How does a binder grip a surface that mixes charged loops with exposed hydrophobic side chains? That is the problem posed by this site on a bacterial CoA-binding domain-containing protein. Some of its loops are rich in arginine, others carry aspartates, and a helix offers proline, valine and tyrosines.

Target sequence: MEPQTEEIKQLEGSRTIAVVGFSPRPERPSHYVAKYLQEVGYRIIPVNPTLEEGLGERCYPDLESIPDQIDMVDIFRRSEFVGPVVDSAIEIGAKFVWMQDGVVDEKAAERATASGLSVVMDD

Starting nanobody: EVQLVESGGGLVQPGGSLTLSCAASGFTFRSYFMAWYRQAPGKKRELVAGIASYGMRFYMDSVKGRFTISRDNAKNSVYLQMNSLRAEDTAVYYCAAIPAGPDADSDDSDYWGQGTLVTVSS

Co-folded model of the target and the binder:
Amino acid sequence: MEPQTEEIKQLEGSRTIAVVGFSPRPERPSHYVAKYLQEVGYRIIPVNPTLEEGLGERCYPDLESIPDQIDMVDIFRRSEFVGPVVDSAIEIGAKFVWMQDGVVDEKAAERATASGLSVVMDD
Amino acid sequence: EVQLVESGGGLVQPGGSLTLSCAASGFTFRSYFMAWYRQAPGKKRELVAGIASYGMRFYMDSVKGRFTISRDNAKNSVYLQMNSLRAEDTAVYYCAAIPAGPDADSDDSDYWGQGTLVTVSS
Repeated sequence: MEPQTEEIKQLEGSRTIAVVGFSPRPERPSHYVAKYLQEVGYRIIPVNPTLEEGLGERCYPDLESIPDQIDMVDIFRRSEFVGPVVDSAIEIGAKFVWMQDGVVDEKAAERATASGLSVVMDD
Repeated sequence: EVQLVESGGGLVQPGGSLTLSCAASGFTFRSYFMAWYRQAPGKKRELVAGIASYGMRFYMDSVKGRFTISRDNAKNSVYLQMNSLRAEDTAVYYCAAIPAGPDADSDDSDYWGQGTLVTVSS
């Protein structure tokens, strides 16, 4: 197993994952990755300001509007938009931030780590 | 320039097997979701299988157990092993590189191959 897979195993205690940048199009990674995680037992809360529902769950416009406790924030946004999402993840008390393939913001990752969150980031 | 070049398509009998290959160049291969899509005549293009850099594999339900996606980051290549082929698998198969980070409905940063035809017929 690669080191990133090892970190995914450490997240087994997570129950609720907010998927920021969720897509209603089944052919997009932000949809089919979220669907897979739901199928294997995680509760998925989609975050997209243009949607009301995704994967049978209510969709929220931002992390702060979610009434539930979020364990992991899974980010499918362009790297220049990641900073505010990470800051919101810190504010709501998430435990993990996962920046998907090609999503990289080292400064935001440093802020999250300094605040006690664990970060999974490509590179 | 980005290139995705598919190969391995052809005519095969029902129950047969094919291996599709996709050679990629011109971008940072290991930073992308790689996927195979297919489009049958008169139908919308659909995801067949995807593979993330971190090893998770994703399949449409109709191909689970029959198809296997894999990638070789050292060779910048992605593969689709297709077993137990059925007539409904007939389609043009496209290799794609999909960045995770674009906004939900943006295709602007997707890279696509030209496609390779798979025909499953007696």

Residues are numbered sequentially along each chain, not by an antibody convention. Every structure and binding outcome here is computed rather than measured. Each round ranks a variant against the incumbent, the best design so far.

## Round 1: M56D

Is any binding penalty predicted from M56D?

Result: Yes, a large one. The binder's Met56, in CDR2, rests against target Tyr36, and with aspartate there the complex cannot be modelled reliably. A short, charged side chain is probably a poor substitute for a flexible, nonpolar one beside an aromatic ring. The starting design remains the incumbent.

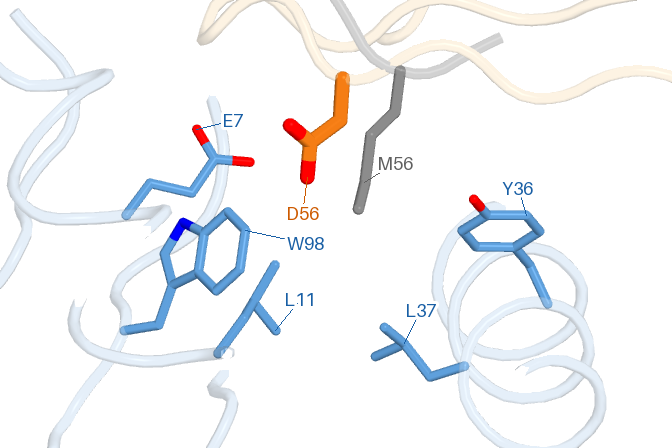
M56D near target Tyr36 and Trp98, with the old side chain gray, the new one orange and target residues blue. The close-ups each come from a single predicted structure, whose polar contacts are dashed; the description keeps to bonds found in a majority of the models.

## Round 2: P102D

In predicted binding, is P102D an improvement or a regression?

Result: An improvement, and it becomes the incumbent. Pro102, in CDR3, only grazes target Arg28, Phe76 and Arg78, whereas Asp102 forms a backbone-to-backbone hydrogen bond with Phe76. Replacing proline frees a backbone NH, and aspartate brings negative charge near arginines; either could help. Elsewhere, binder Lys64 gains a salt bridge to target Glu39, while binder Ala104 and Asp105 let go of target Ser23 and Arg25, respectively.

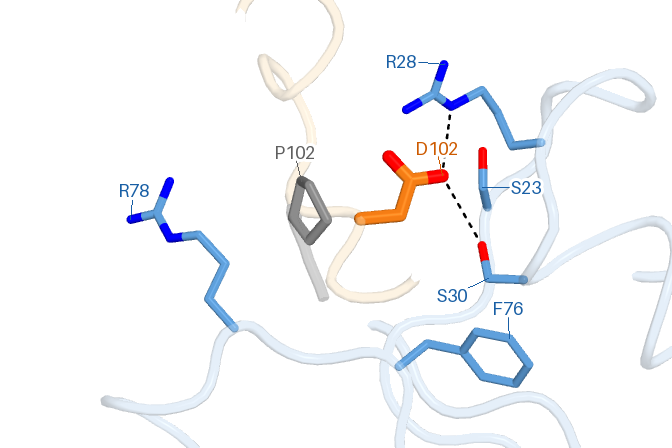
P102D among target Ser23, Arg28, Phe76 and Arg78.

## Round 3: R57K+G101S

Which word fits the modelled binding of R57K+G101S: stronger or weaker?

Result: Stronger, and both mutations are carried forward. CDR2 position 57 merely brushes target Tyr36 as either arginine or lysine. In CDR3, Gly101 makes only glancing contacts, but Ser101 settles against target Arg77 and Arg78, and neighbouring Asp103 also packs against Arg77. The contacts point toward the serine, although this pairing cannot assign the credit.

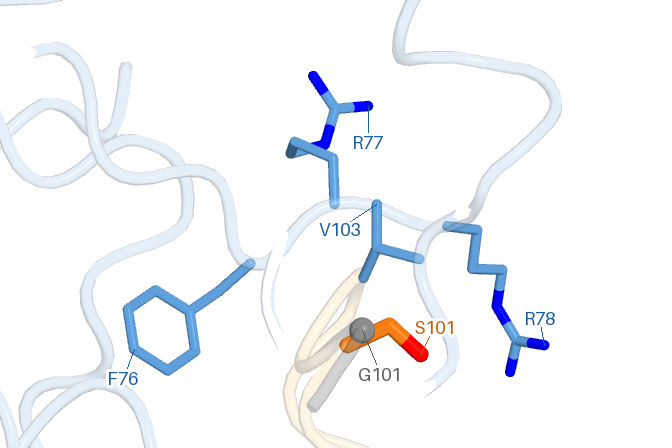
G101S beside target Phe76, Arg77 and Arg78.

## Round 4: Y54L+A100V

Should we expect the target to be bound less tightly after Y54L+A100V?

Result: Yes, far less tightly in the prediction. Tyr54, in CDR2, lies against target Glu7, Trp98, Gln100 and Asp101 and hydrogen-bonds to Gln100. Ala100, in CDR3, contacts target Phe76 and Gln100. The variant finds no convincing placement and is dropped. The lost ring, crowding by valine, or both may be responsible.

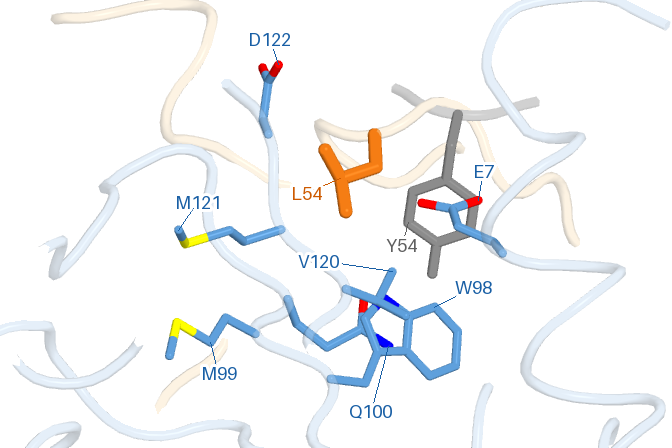
Y54L near target Glu7, Trp98 and Gln100.

## Round 5: F33Q

Does F33Q carry a computed binding penalty?

Result: Yes, a heavy one. Phe33, in CDR1, spans two parts of the target: the helix bearing Pro29, Tyr32 and Val33, and the loop bearing Gln100 and Asp101. With glutamine, no dependable complex emerges. A flexible polar amide presumably cannot replace the broad nonpolar face that joins these surfaces.

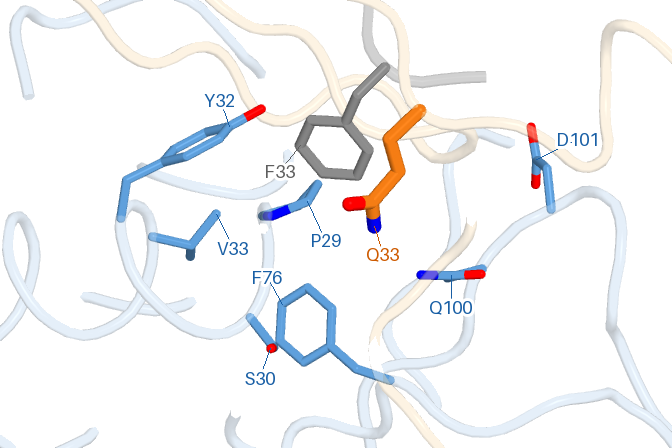
F33Q among target Pro29, Tyr32, Val33, Gln100 and Asp101.

## Round 6: F33Y

Is F33Y a step forward or back in predicted binding?

Result: A long step back. Binder Tyr33 still meets target Pro29, Val33 and Asp101, but it loses Tyr32 and trades packing against Gln100 for a hydrogen bond. These modest changes do not fully explain so large a loss. Perhaps the hydroxyl is costly to fit or to strip of water, so a new hydrogen bond need not be a net gain. Phe33 stays.

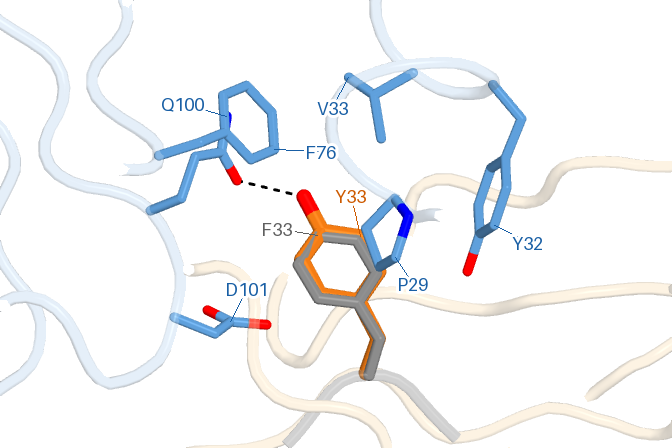
F33Y with target Pro29, Val33, Gln100 and Asp101.

## Round 7: D107L+D110Y

Stronger or weaker: how is D107L+D110Y expected to bind?

Result: Predicted binding is much weaker. In CDR3, Asp107 forms salt bridges with target Arg25 and Arg28, and Asp110 with Arg28. Their replacements offer packing instead, Leu107 against target Glu27 and Tyr110 against Arg28. Binder Ala104 gains a backbone hydrogen bond to Arg28, but framework Tyr37 and Leu47 lose their packing against Glu27. Bulk seems a poor exchange for charge pairing here, though the two mutations cannot be judged separately.

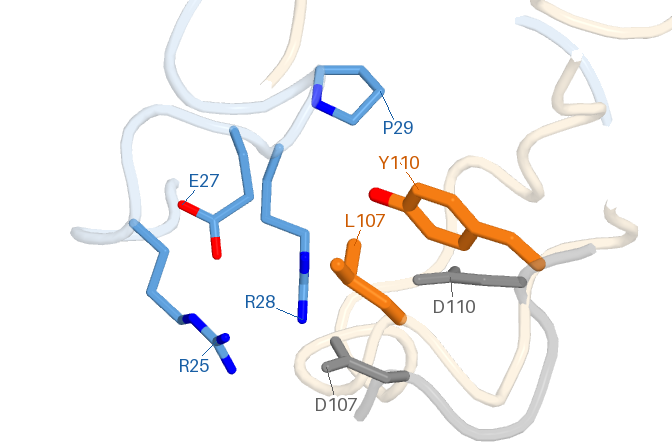
D107L+D110Y beside target Arg25, Glu27 and Arg28.

## Round 8: D103E

Will the modelled grip on the target loosen after D103E?

Result: No, it stays about as tight. Like aspartate, glutamate at this CDR3 position lies along target Arg77 and Arg78, forms a salt bridge with the first and hydrogen-bonds to the backbone of the second. The flexible arginines apparently accommodate an extra methylene. The incumbent keeps Asp103.

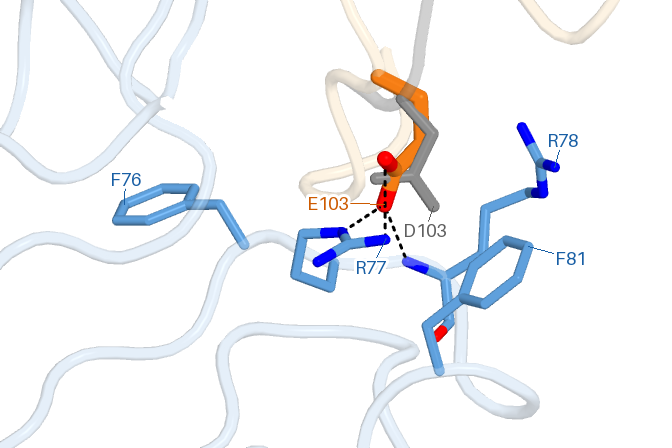
D103E next to target Arg77, Arg78 and Phe81.

## Round 9: S53R+D102V

Any predicted cost to binding from S53R+D102V?

Result: Yes, a steep one. Ser53, in CDR2, hydrogen-bonds to target Asp101 through both backbone and side chain. In the incumbent, Asp102 now pairs with target Arg28 and hydrogen-bonds to Ser30 as well as Phe76. The variant cannot be placed with confidence. Arginine may be too bulky despite its complementary charge, and valine cannot form a salt bridge; either could account for the loss.

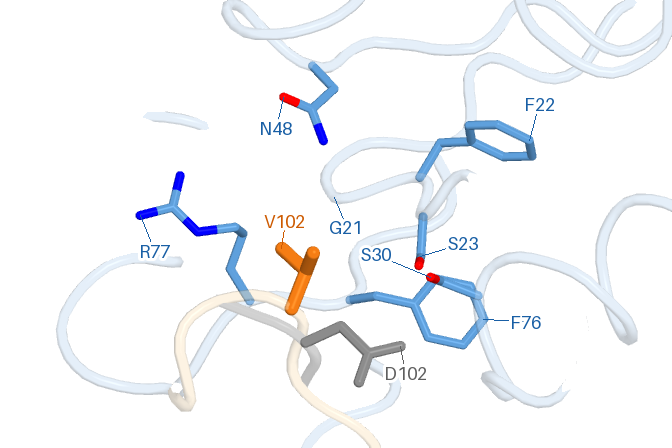
D102V near target Ser23, Ser30 and Phe76.

## Round 10: S31A

Does S31A improve on the incumbent's computed binding, or fall short?

Result: Neither; it performs on par. In the incumbent, CDR1 Ser31 only skims target Asp101, Gly102 and Asp122, and alanine does likewise. The hydroxyl seems to contribute little in this setting, and Ser31 is retained.

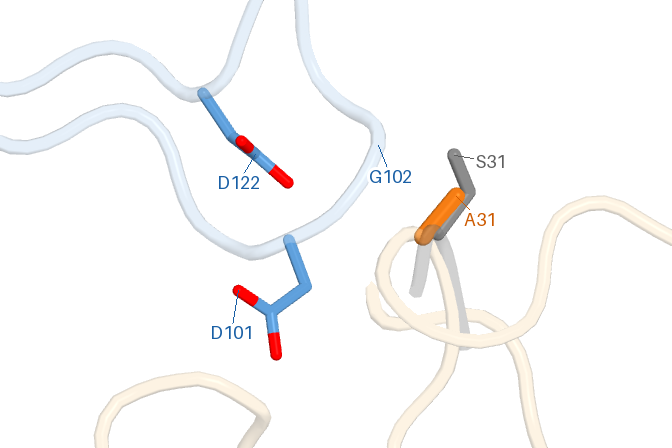
S31A beside target Asp101, Gly102 and Asp122.

## Round 11: Y54L

With Y54L alone, is predicted binding stronger or weaker?

Result: Far weaker. Binder Leu54 gives up the tyrosine's packing around target Trp98 and its hydrogen bond to Gln100, leaving only a faint contact with Gln4. Binder Met56 picks up target Glu7 and Trp98 without making good the loss. Y54L is thus damaging without A100V, probably because leucine has neither a flat ring nor a hydroxyl.

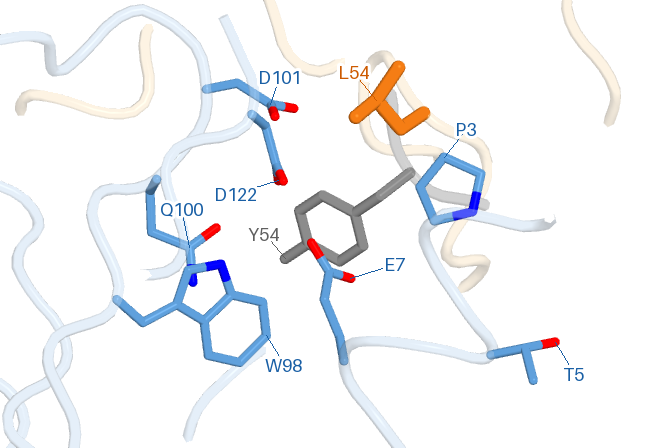
Y54L with target Glu7, Trp98, Gln100 and Asp101.

## Round 12: R30F+I98E

Is the target expected to be held less tightly after R30F+I98E?

Result: Yes, the predicted hold is much looser. Arg30, in CDR1, sits at the fringe of target Asp101 and Asp122, while Ile98, in CDR3, leans on target Pro29. The variant has no trustworthy bound structure. Putting a charge against proline is a plausible cause, but so is removing an arginine near target acids.

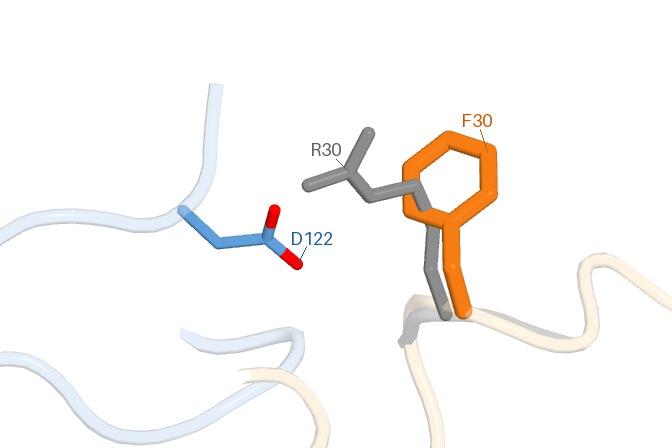
R30F near target Asp122, with the variant laid onto the earlier design's pose.

## Round 13: A52H+D107S

Is there a penalty in modelled binding for A52H+D107S?

Result: Yes, a severe one. Ala52, in CDR2, lightly contacts target Asp101, and Asp107, in CDR3, bridges target Arg25 and Arg28. With no reliable complex to inspect, we can only infer that histidine crowds its surroundings, that the lost charge matters, or both. The incumbent stands.

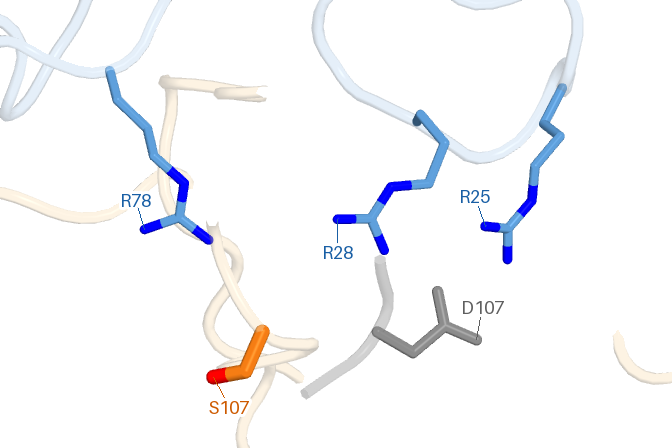
D107S near target Arg25 and Arg28, with the variant superimposed on the earlier design's pose.

## Round 14: F33D

For predicted binding, is F33D an advance or a regression?

Result: A major regression. A small carboxylate replaces the binder ring that covers target Pro29, Tyr32 and Val33, and no credible binding arrangement results. Repulsion from target Asp101 may contribute, but the neutral glutamine and tyrosine also fare badly. The shared explanation is probably a preference for phenylalanine's shape and nonpolar character.

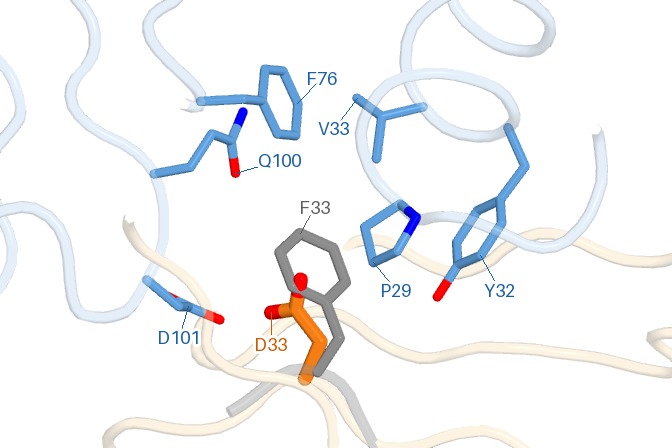
F33D near target Pro29, Val33 and Asp101, with the variant overlaid on the earlier design's pose.

## Round 15: Y54G

Which describes the computed binding of Y54G: stronger or weaker?

Result: Weaker by a wide margin. Without a side chain, binder position 54 loses its contacts around target Trp98 and Gln100 and scarcely reaches Thr5. The effects extend to CDR3, where Asp102 loses its backbone bond to target Phe76 and Asp103 its packing against Arg77. New packing by binder Phe33 and Met56 does not compensate, suggesting that the tyrosine helps seat the wider interface.

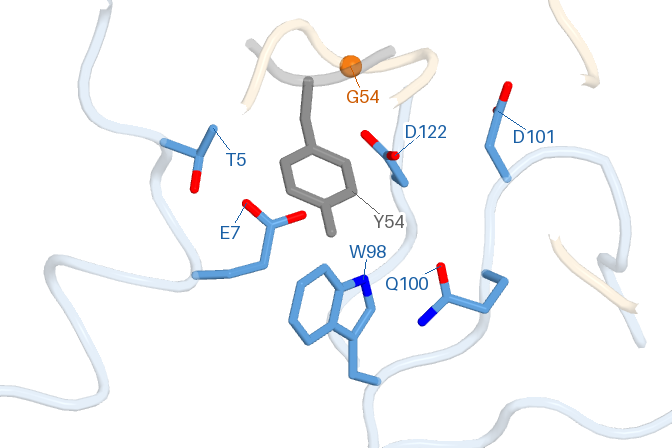
Y54G with target Thr5, Trp98 and Gln100.

## Round 16: S106G

Will the target be bound less tightly, by prediction, after S106G?

Result: No, tighter binding is predicted, and the mutation is kept. Ser106, in CDR3, makes a backbone hydrogen bond to target Arg28, whereas Gly106 has no persistent contact. Binder Asp102, however, gains a hydrogen bond to target Ser23 and a salt bridge to Arg25, while giving up its backbone bond to Phe76. Binder Phe33 and Ala100 also shed some packing. Glycine's backbone freedom may let the loop present Asp102 more favourably.

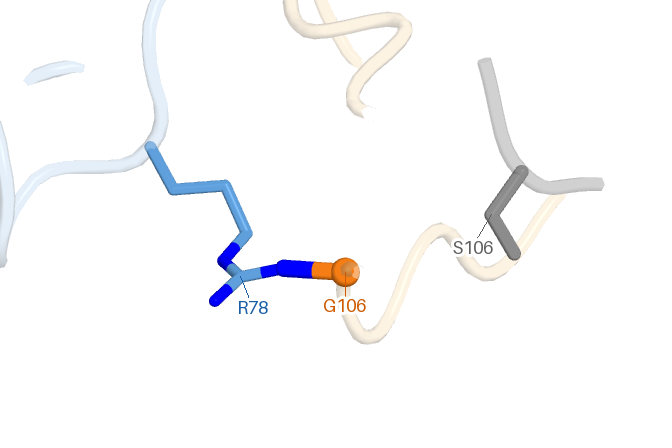
S106G near target Arg78, with the old binder laid onto the new pose.

## The resulting design

The best design carries R57K+G101S+P102D+S106G. Its predicted binding is far better than that of the start, and its interface is modelled with confidence.

Final sequence: EVQLVESGGGLVQPGGSLTLSCAASGFTFRSYFMAWYRQAPGKKRELVAGIASYGMKFYMDSVKGRFTISRDNAKNSVYLQMNSLRAEDTAVYYCAAIPASDDADGDDSDYWGQGTLVTVSS

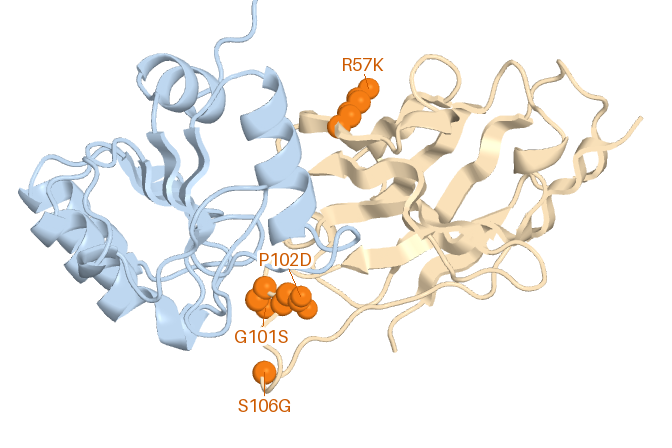
The whole final complex, with the target pale blue, the binder pale orange and side chains that differ from the start as orange spheres.

So what does this target want? The predictions favour two particular aromatics on the binder: Phe33 between the target's Pro29 helix and Gln100 loop, and Tyr54 against target Trp98 and Gln100. Nonpolar Met56, Phe58 and Ile98 of the binder cover the helix, while its small, polar Ser53 meets target Asp101.

Toward the arginine loops, they favour an acidic CDR3: Asp102 for target Arg25 and Arg28, either acid at 103 for Arg77, and Asp110 for Arg28, accompanied by Ser101 and a flexible Gly106. Binder Asp107 is prudent to keep, although it is only changed in pairs and makes no steady contact in the final complex.

The predictions argue against adding polarity at binder position 33, removing the ring at 54, placing an acid at 56, or trading CDR3's negative charges for hydrophobic bulk.